# Antibody Fv mutants against a Patescibacteria HIT family protein

The target is a HIT family protein from the Patescibacteria group, possibly one domain of it.

Target sequence: MENCVFCEIVAKKAPAFIVYEDDETIAFLDRYPQTLGHLQLVPKVHHRWIYELPDIGTFFATAQKIIRVIIPVLEADHVTLGTFGREVKHAHLWIVPQYKKEIGLQEGKQRQQEKPTQLAQLLKETLGGGVS

Starting Fv, numbered sequentially along each chain: VH: DVQLQESGPSLVKPSQTLSLTCSVTGDFSSIGEWSWIRKFPGNRLEYMGFVELNGYYFYNPSLKSRISITRDTSKNQYYLDLNSVTTEDTATYYCANLIENYWGQGTLVTVSA VL: DIVLTQSPATLSVTPGNSVSLSCRASQSISFLLHWYQQKSHESPRLLIKYKKFRESGIPSRFSGSGSGTDFTLSINSVETEDFGMYFCQQSSKNPDTFGGGTKLEIK

Predicted complex (target, then binder):
Amino acid sequence: MENCVFCEIVAKKAPAFIVYEDDETIAFLDRYPQTLGHLQLVPKVHHRWIYELPDIGTFFATAQKIIRVIIPVLEADHVTLGTFGREVKHAHLWIVPQYKKEIGLQEGKQRQQEKPTQLAQLLKETLGGGVS
Amino acid sequence: DVQLQESGPSLVKPSQTLSLTCSVTGDFSSIGEWSWIRKFPGNRLEYMGFVELNGYYFYNPSLKSRISITRDTSKNQYYLDLNSVTTEDTATYYCANLIENYWGQGTLVTVSA
Amino acid sequence: DIVLTQSPATLSVTPGNSVSLSCRASQSISFLLHWYQQKSHESPRLLIKYKKFRESGIPSRFSGSGSGTDFTLSINSVETEDFGMYFCQQSSKNPDTFGGGTKLEIK
């Protein structure tokens, strides 16, 4: 869909740090992460809201697989999940790793993704790429 | 596979500019940090900086404004320019992509009057 | 800059024995520490990335462990091909920095 940045990322027309991709979904680093490793998981088919997905169960199973891999890799304590839709009108799931030891962040503040190429490559390798 | 090869002078006089070229061959994705790293006599390694294809870059502050790393994507080359060299810049220079683990063979550059 | 302190500076070992090399960071670098081997006249060879992940092609006798500031490279049953210099490197903060190295030599 035109005028949707997530659709443009799916079509490879907009830049993103992609870490996982399969036939139905794509995951990439958030441009302004809440924490180290903050991901967006989105369906490739445009839906306005996450509850409009024809198979939300499979979408969340993909999220679970990603979360179970990234927690030990990033040494995260847990993950916070969120879904929104006021700014980007494409269904999505925020996957936000949380850490016991503060890593120089202020809760809720936007910050520039530091060393995104390194982080994306690490996560892509540990998630197996999704598509071969 | 992917190979990186440094080329340039092996001897540079003090106060001149050291200019090196890294040629990249093989099947590479082109996304990544293309770096210069040097090893001084005595085995001390220093990360000098990088450039990405999207124009993003970083230079080690220890080199201040003396360093420039540039690229020519049409030739699959990237370059190091180090201005105003002194004998303390004598080192083996490597081009590398540390994220994808590619290293050149290294080239020894001696700075001597 | 994040300082990496490697110890010992030189480690003498008889082939077949096991060794541990230490790298300590001046501040937490999480898991963003890597280990390299460098032999004379060769480029650095990546052994362990991100604290514990062995690079493809690296023998299983190499392993890495540690915490946010204290890291260890372990070599079980050292072989004659393992002698050379070993460096740790952090990628947590720019600029990347390297440790001063540990020379592994035959006893």

All structures here are computed, and every binding outcome is a prediction from a modeled interface, not a measurement.

## 1. Light Phe31→Glu and Lys93→Arg

In CDR-L1, Phe31 rests against target Leu74 and Leu122; in CDR-L3, Lys93 forms a salt bridge with target Glu114. Predicted affinity rises sharply, and this mutant becomes the current lead. The pose shifts: Glu31 lies against target Val73 and Leu122, while Arg93 pairs with Glu107 and touches Arg111. Light Leu32 gains contact with target Gln118 and Leu122, though light Lys51 loses its bridge to Glu75. The benefit may come from this overall reseating.

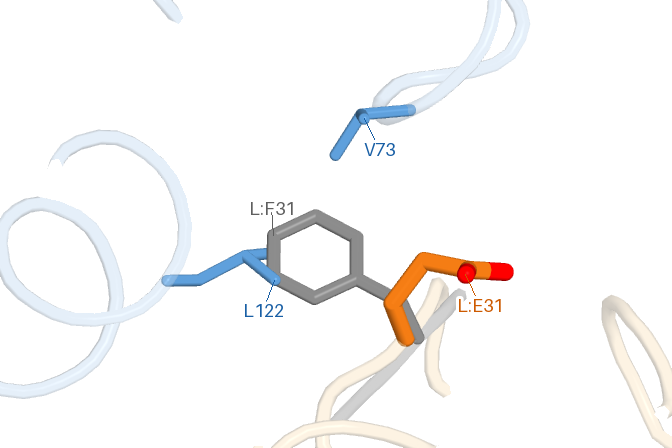
Light Phe31→Glu near target Val73 and Leu122, with the old binder overlaid on the new pose (old side chain gray, new orange, target blue). Here and below, any dashes link polar atoms that lie close in one sampled model; a bond that most other predictions lack is treated as absent in the text.

## 2. Light Asp96→Asn

Asp96, in CDR-L3, forms a salt bridge with target Lys115. The mutation is expected to reduce affinity greatly. Asn96 is similar in size but neutral and only grazes the lysine, suggesting that the charge is what counts.

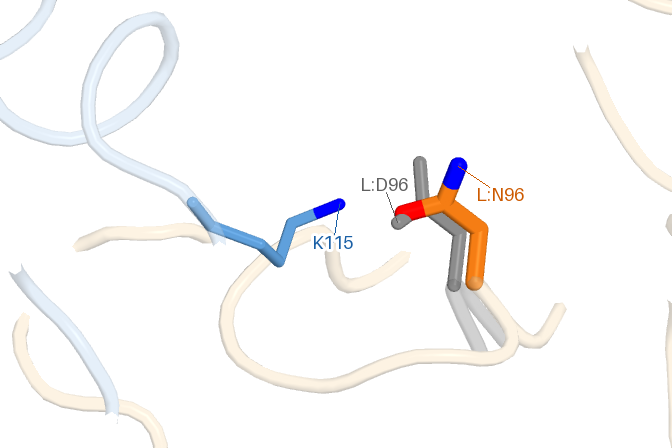
Light Asp96→Asn beside target Lys115.

## 3. Light Glu31→Leu and Leu32→Val

Glu31 contacts target Val73 and Leu122, and neighboring Leu32 contacts Gln118 and Leu122. Predicted affinity falls steeply. No reliable pose emerges, so neither mutation can be singled out from this pair.

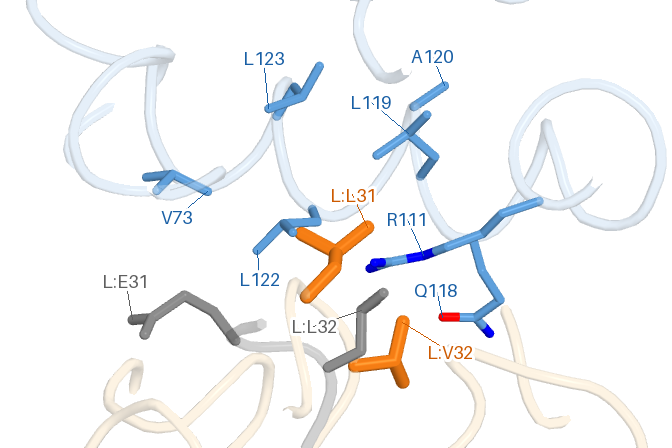
Light Glu31→Leu and Leu32→Val overlaid on the earlier pose, near target Val73, Gln118 and Leu122.

## 4. Light Glu31→Leu

Here Glu31, lying against target Val73 and Leu122, changes alone. Predicted affinity again falls far, with no dependable pose. This mutation could therefore account for the previous result. The contacts do not explain why leucine fares poorly beside hydrophobic neighbors.

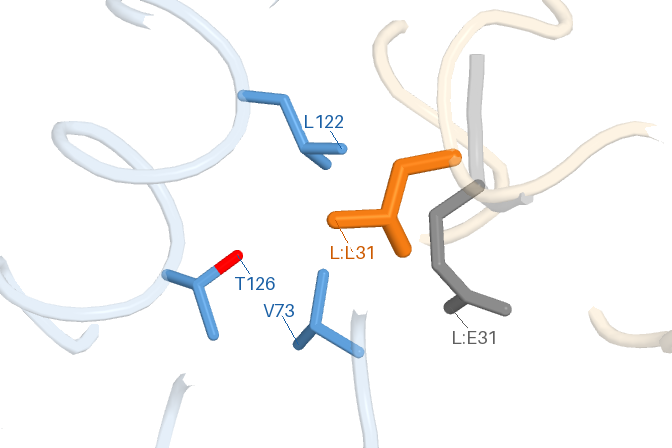
Light Glu31→Leu overlaid on the earlier pose, near target Val73 and Leu122.

## 5. Light Glu31→Trp and Arg93→Tyr

Glu31 touches target Val73 and Leu122, while Arg93 bridges to Glu107 and leans on Arg111. Together, the mutations are expected to reduce affinity severely. The model cannot place this mutant with confidence; added bulk or lost charges could be responsible.

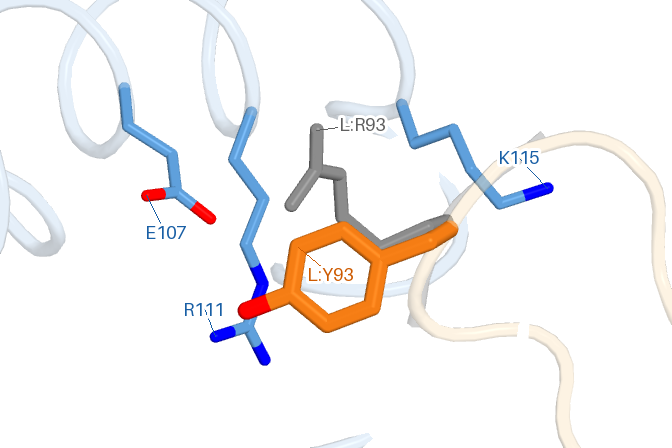
Light Arg93→Tyr overlaid on the earlier pose, near target Glu107, Arg111 and Lys115.

## 6. Light Ser30→Pro and Tyr50→Lys

Ser30, in CDR-L1, hydrogen-bonds to target Arg111. Tyr50, in CDR-L2, hydrogen-bonds to target Gln118 and covers Gln121, Leu122 and Glu125. Predicted affinity falls heavily, and the pose is uncertain. Proline may constrain its loop, and lysine lacks tyrosine's flat packing face.

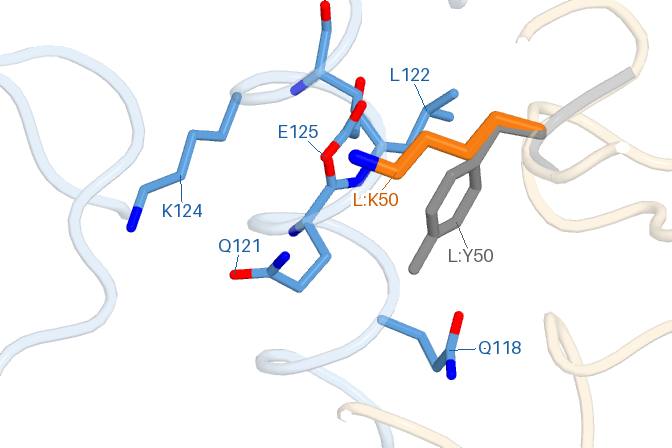
Light Tyr50→Lys overlaid on the earlier pose, near target Gln118, Gln121, Leu122 and Glu125.

## 7. Heavy Glu33→Asp and light His34→Ile

Glu33, in CDR-H1, only brushes target Lys115, as His34 in CDR-L1 does Gln118. This mutant is expected to reduce affinity substantially. Neither replacement keeps a steady target contact. Such faint interactions hardly explain the loss; these residues may also support the surrounding loops.

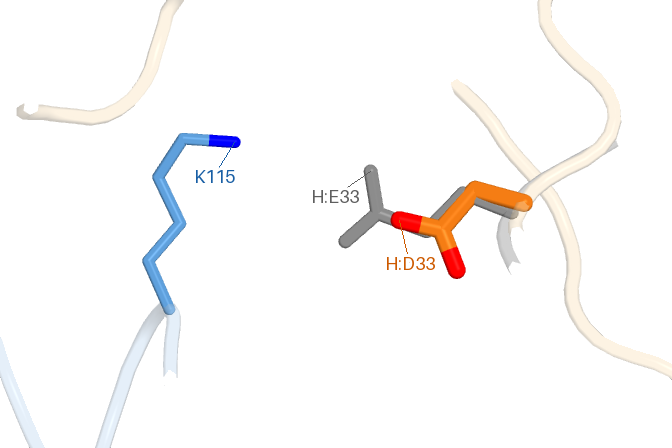
Heavy Glu33→Asp near target Lys115.

## 8. Light Tyr50→Trp

Tyr50 hydrogen-bonds to target Gln118 and rests on helical Gln121, Leu122 and Glu125. With tryptophan, predicted affinity falls sharply. The packing survives, but the hydrogen bond disappears, as does the salt bridge from light Lys49 to target Glu125. New contacts elsewhere do not compensate. Tyrosine's hydroxyl and ring size probably both matter.

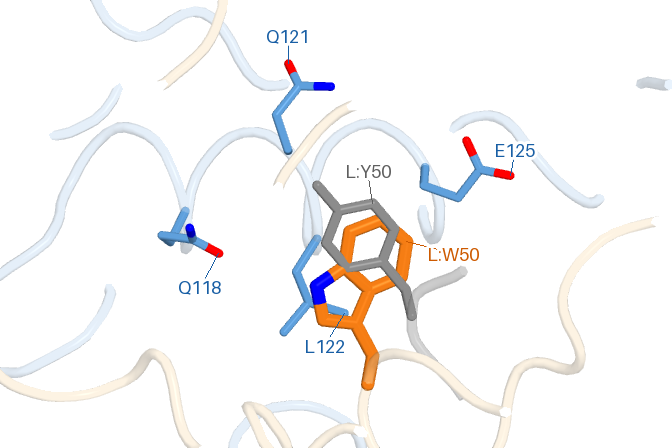
Light Tyr50→Trp against target Gln118, Gln121, Leu122 and Glu125.

## 9. Light Tyr50→His and Ser91→Asn

Tyr50 and CDR-L3's Ser91 both hydrogen-bond to target Gln118. Changing them together is expected to reduce affinity greatly. No trustworthy pose results. Both replacements can form hydrogen bonds, but perhaps not with the reach and geometry this glutamine requires.

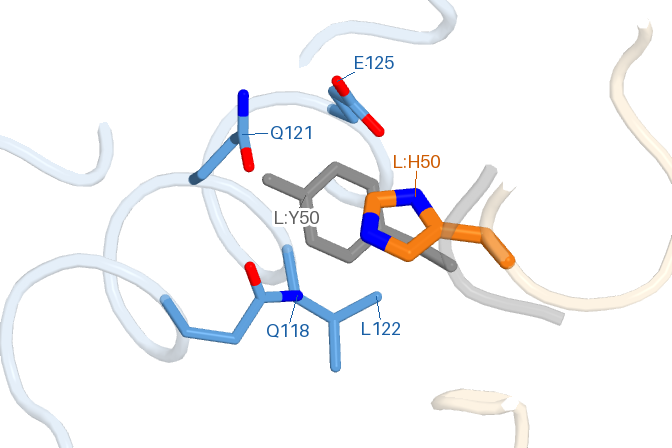
Light Tyr50→His near target Gln118, Gln121, Leu122 and Glu125.

## 10. Light Ser92→Phe

Ser92, in CDR-L3, hydrogen-bonds to target Arg111. Phenylalanine is expected to enhance affinity, and the mutant becomes the current lead. Its ring reaches Leu36 in a target loop, plausibly burying hydrophobic surface. Light Ser28 takes over bonding to target Arg111, light Ser30 switches to Val73's backbone, and heavy Glu33 gains a salt bridge with Lys115.

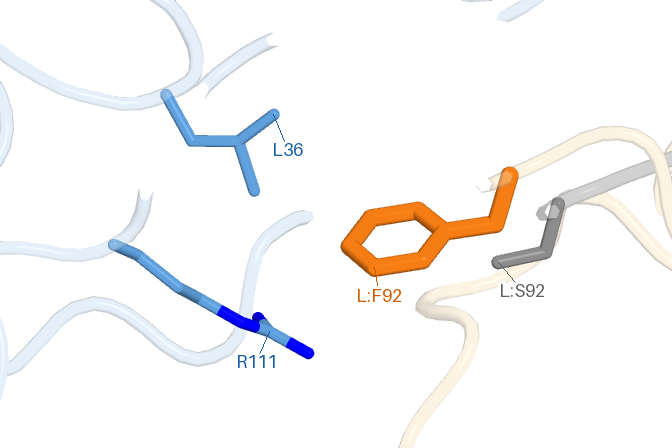
Light Ser92→Phe near target Leu36 and Arg111.

## 11. Light Ser30→Leu and Arg93→His

In the current lead, Ser30 bonds to the backbone of target Val73; Arg93 bridges to Glu114 and bonds to Gln112's backbone. Predicted affinity rises, and both mutations carry forward. Leu30 nestles against target Leu74 and Glu75, while His93 touches and hydrogen-bonds to Glu114. Added nonpolar packing may outweigh the lost polar contacts, though neither mutation is tested alone.

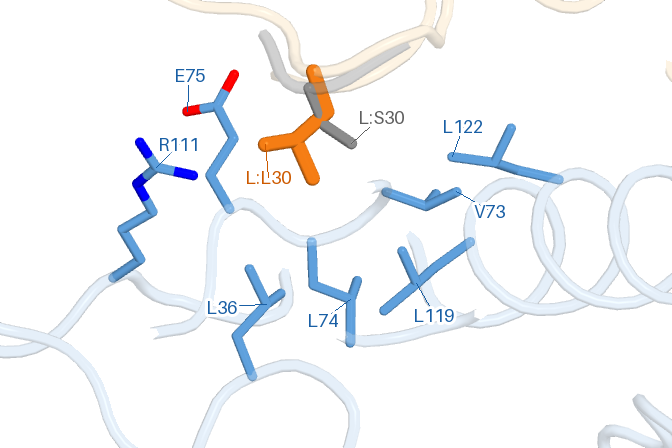
Light Ser30→Leu near target Val73, Leu74 and Glu75.

## 12. Heavy Ile99→Phe and light Ser91→Ala

Ile99, in CDR-H3, lies along target Thr117, Gln118 and Gln121, and Ser91 hydrogen-bonds to Gln118. The pair is expected to reduce affinity. Phe99 retains only Thr117, and Ala91 touches Gln118 without a hydroxyl to bond with. Either loss could contribute, although light His34 picks up a bond to that glutamine.

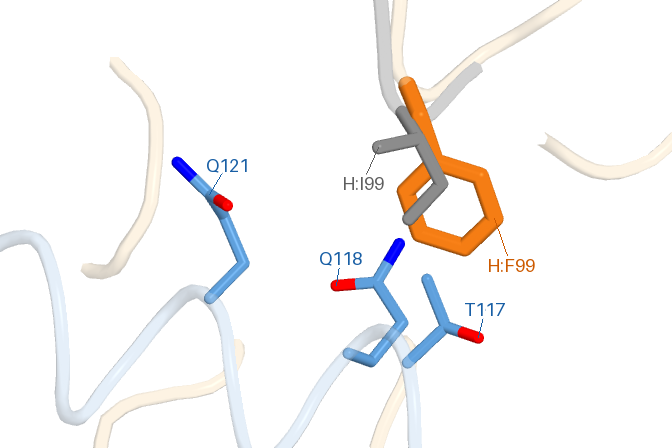
Heavy Ile99→Phe beside target Thr117, Gln118 and Gln121.

## 13. Light Leu30→Glu

Leu30 sits against target Leu74 and Glu75. Predicted affinity falls steeply. Glu30 puts a negative charge close to Glu75, which also loses its hydrogen bond from light Ser28. Repulsion and lost packing are the likely causes.

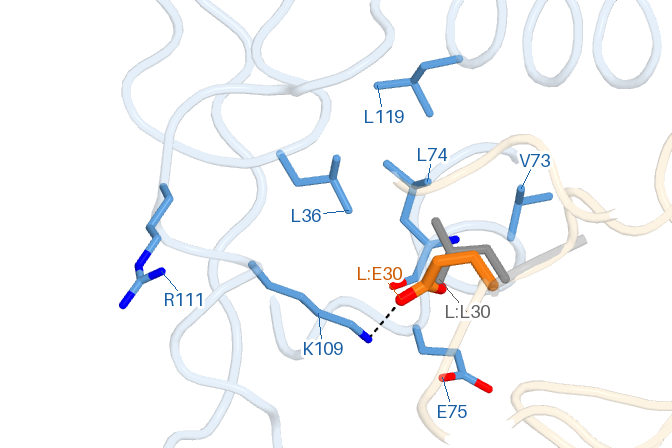
Light Leu30→Glu near target Leu74 and Glu75.

## 14. Light Tyr50→Thr and Phe53→His

Tyr50 spans target Gln118, Gln121, Leu122 and Glu125, and its CDR-L2 neighbor Phe53 covers Glu125 and Thr126. These mutations are expected to reduce affinity markedly. Thr50 just skims Leu122 and Glu125, and His53 scarcely reaches Glu125. The smaller side chains seem to leave the target helix poorly covered.

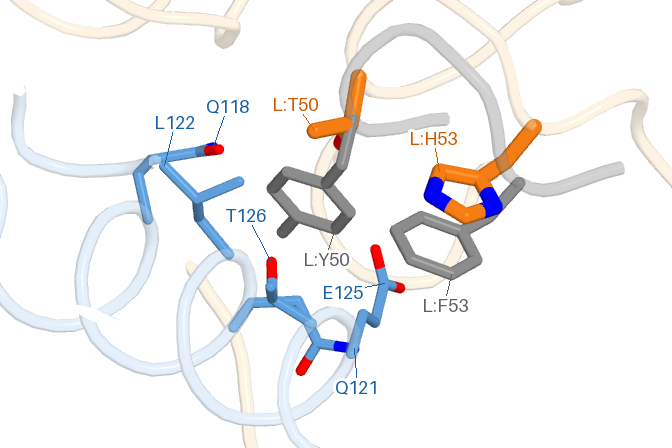
Light Tyr50→Thr and Phe53→His along target Gln118, Leu122, Glu125 and Thr126.

## 15. Heavy Tyr56→Ile and light Leu30→Val

Tyr56, in CDR-H2, grazes target Glu114, while Leu30 contacts Leu74 and Glu75. For this mutant, predicted affinity falls. Ile56 has no stable target contact, and Val30 keeps only Leu74. Valine may be too short, but the heavy mutation could share responsibility.

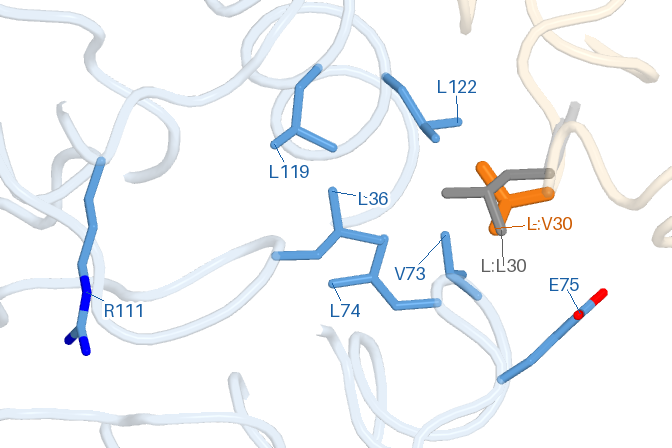
Light Leu30→Val near target Leu74 and Glu75.

## 16. Heavy Phe50→Leu and light Leu30→Trp

Heavy Phe50, in CDR-H2, lightly touches target Lys115, and Leu30 meets Leu74 and Glu75. Predicted affinity falls considerably. Leu50 makes no lasting target contact, while Trp30 reaches Leu36 and Leu74. Light Glu31 now sits near the like-charged target Glu75, and polar links to Lys115, Glu75 and Glu114 are lost. Either mutation may have unsettled the fit.

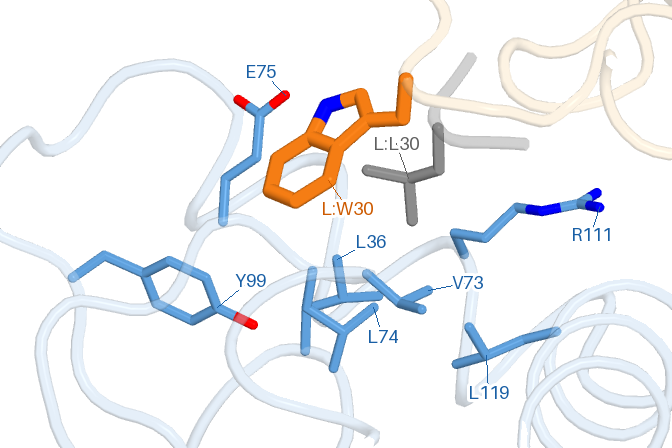
Light Leu30→Trp near target Leu36, Leu74 and Glu75.

## What this target wants from a binder

Mutant 11 is the best overall, with predicted affinity far above the start and a confidently modeled interface. It carries light Ser30→Leu, Phe31→Glu, Ser92→Phe and Lys93→His, the last by way of arginine.

Final sequence: VH: DVQLQESGPSLVKPSQTLSLTCSVTGDFSSIGEWSWIRKFPGNRLEYMGFVELNGYYFYNPSLKSRISITRDTSKNQYYLDLNSVTTEDTATYYCANLIENYWGQGTLVTVSA VL: DIVLTQSPATLSVTPGNSVSLSCRASQSILELLHWYQQKSHESPRLLIKYKKFRESGIPSRFSGSGSGTDFTLSINSVETEDFGMYFCQQSFHNPDTFGGGTKLEIK

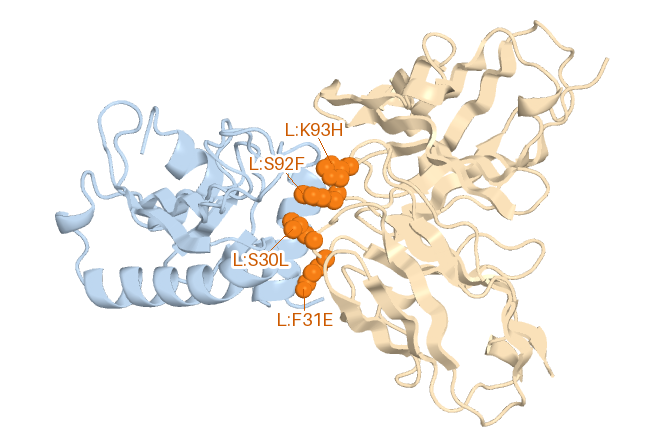
The final complex, with the target pale blue, the binder pale orange and side chains that differ from the start as orange spheres.

The predictions favor close coverage of the target helix from Thr117 to Thr126, using aliphatic heavy Ile99 and light Leu32 and aromatic light Tyr50 and Phe53. Light Tyr50 and Ser91 supply hydrogen bonds to target Gln118, and light Lys49 pairs with Glu125.

At the target's loops, they favor acidic heavy Glu33 and light Asp96 facing Lys115, with polar light His93 and Asn94 engaging Glu114 and Lys115. Light Phe92 offers a ring to target Leu36, and medium-sized, nonpolar light Leu30 fits Leu74 and Glu75. Light position 31 does best with glutamate, for reasons the contacts leave open.

The predictions argue against neutralizing light Asp96, replacing light Tyr50 even with another aromatic, putting leucine at light 31, or crowding target Glu75 with negative charge.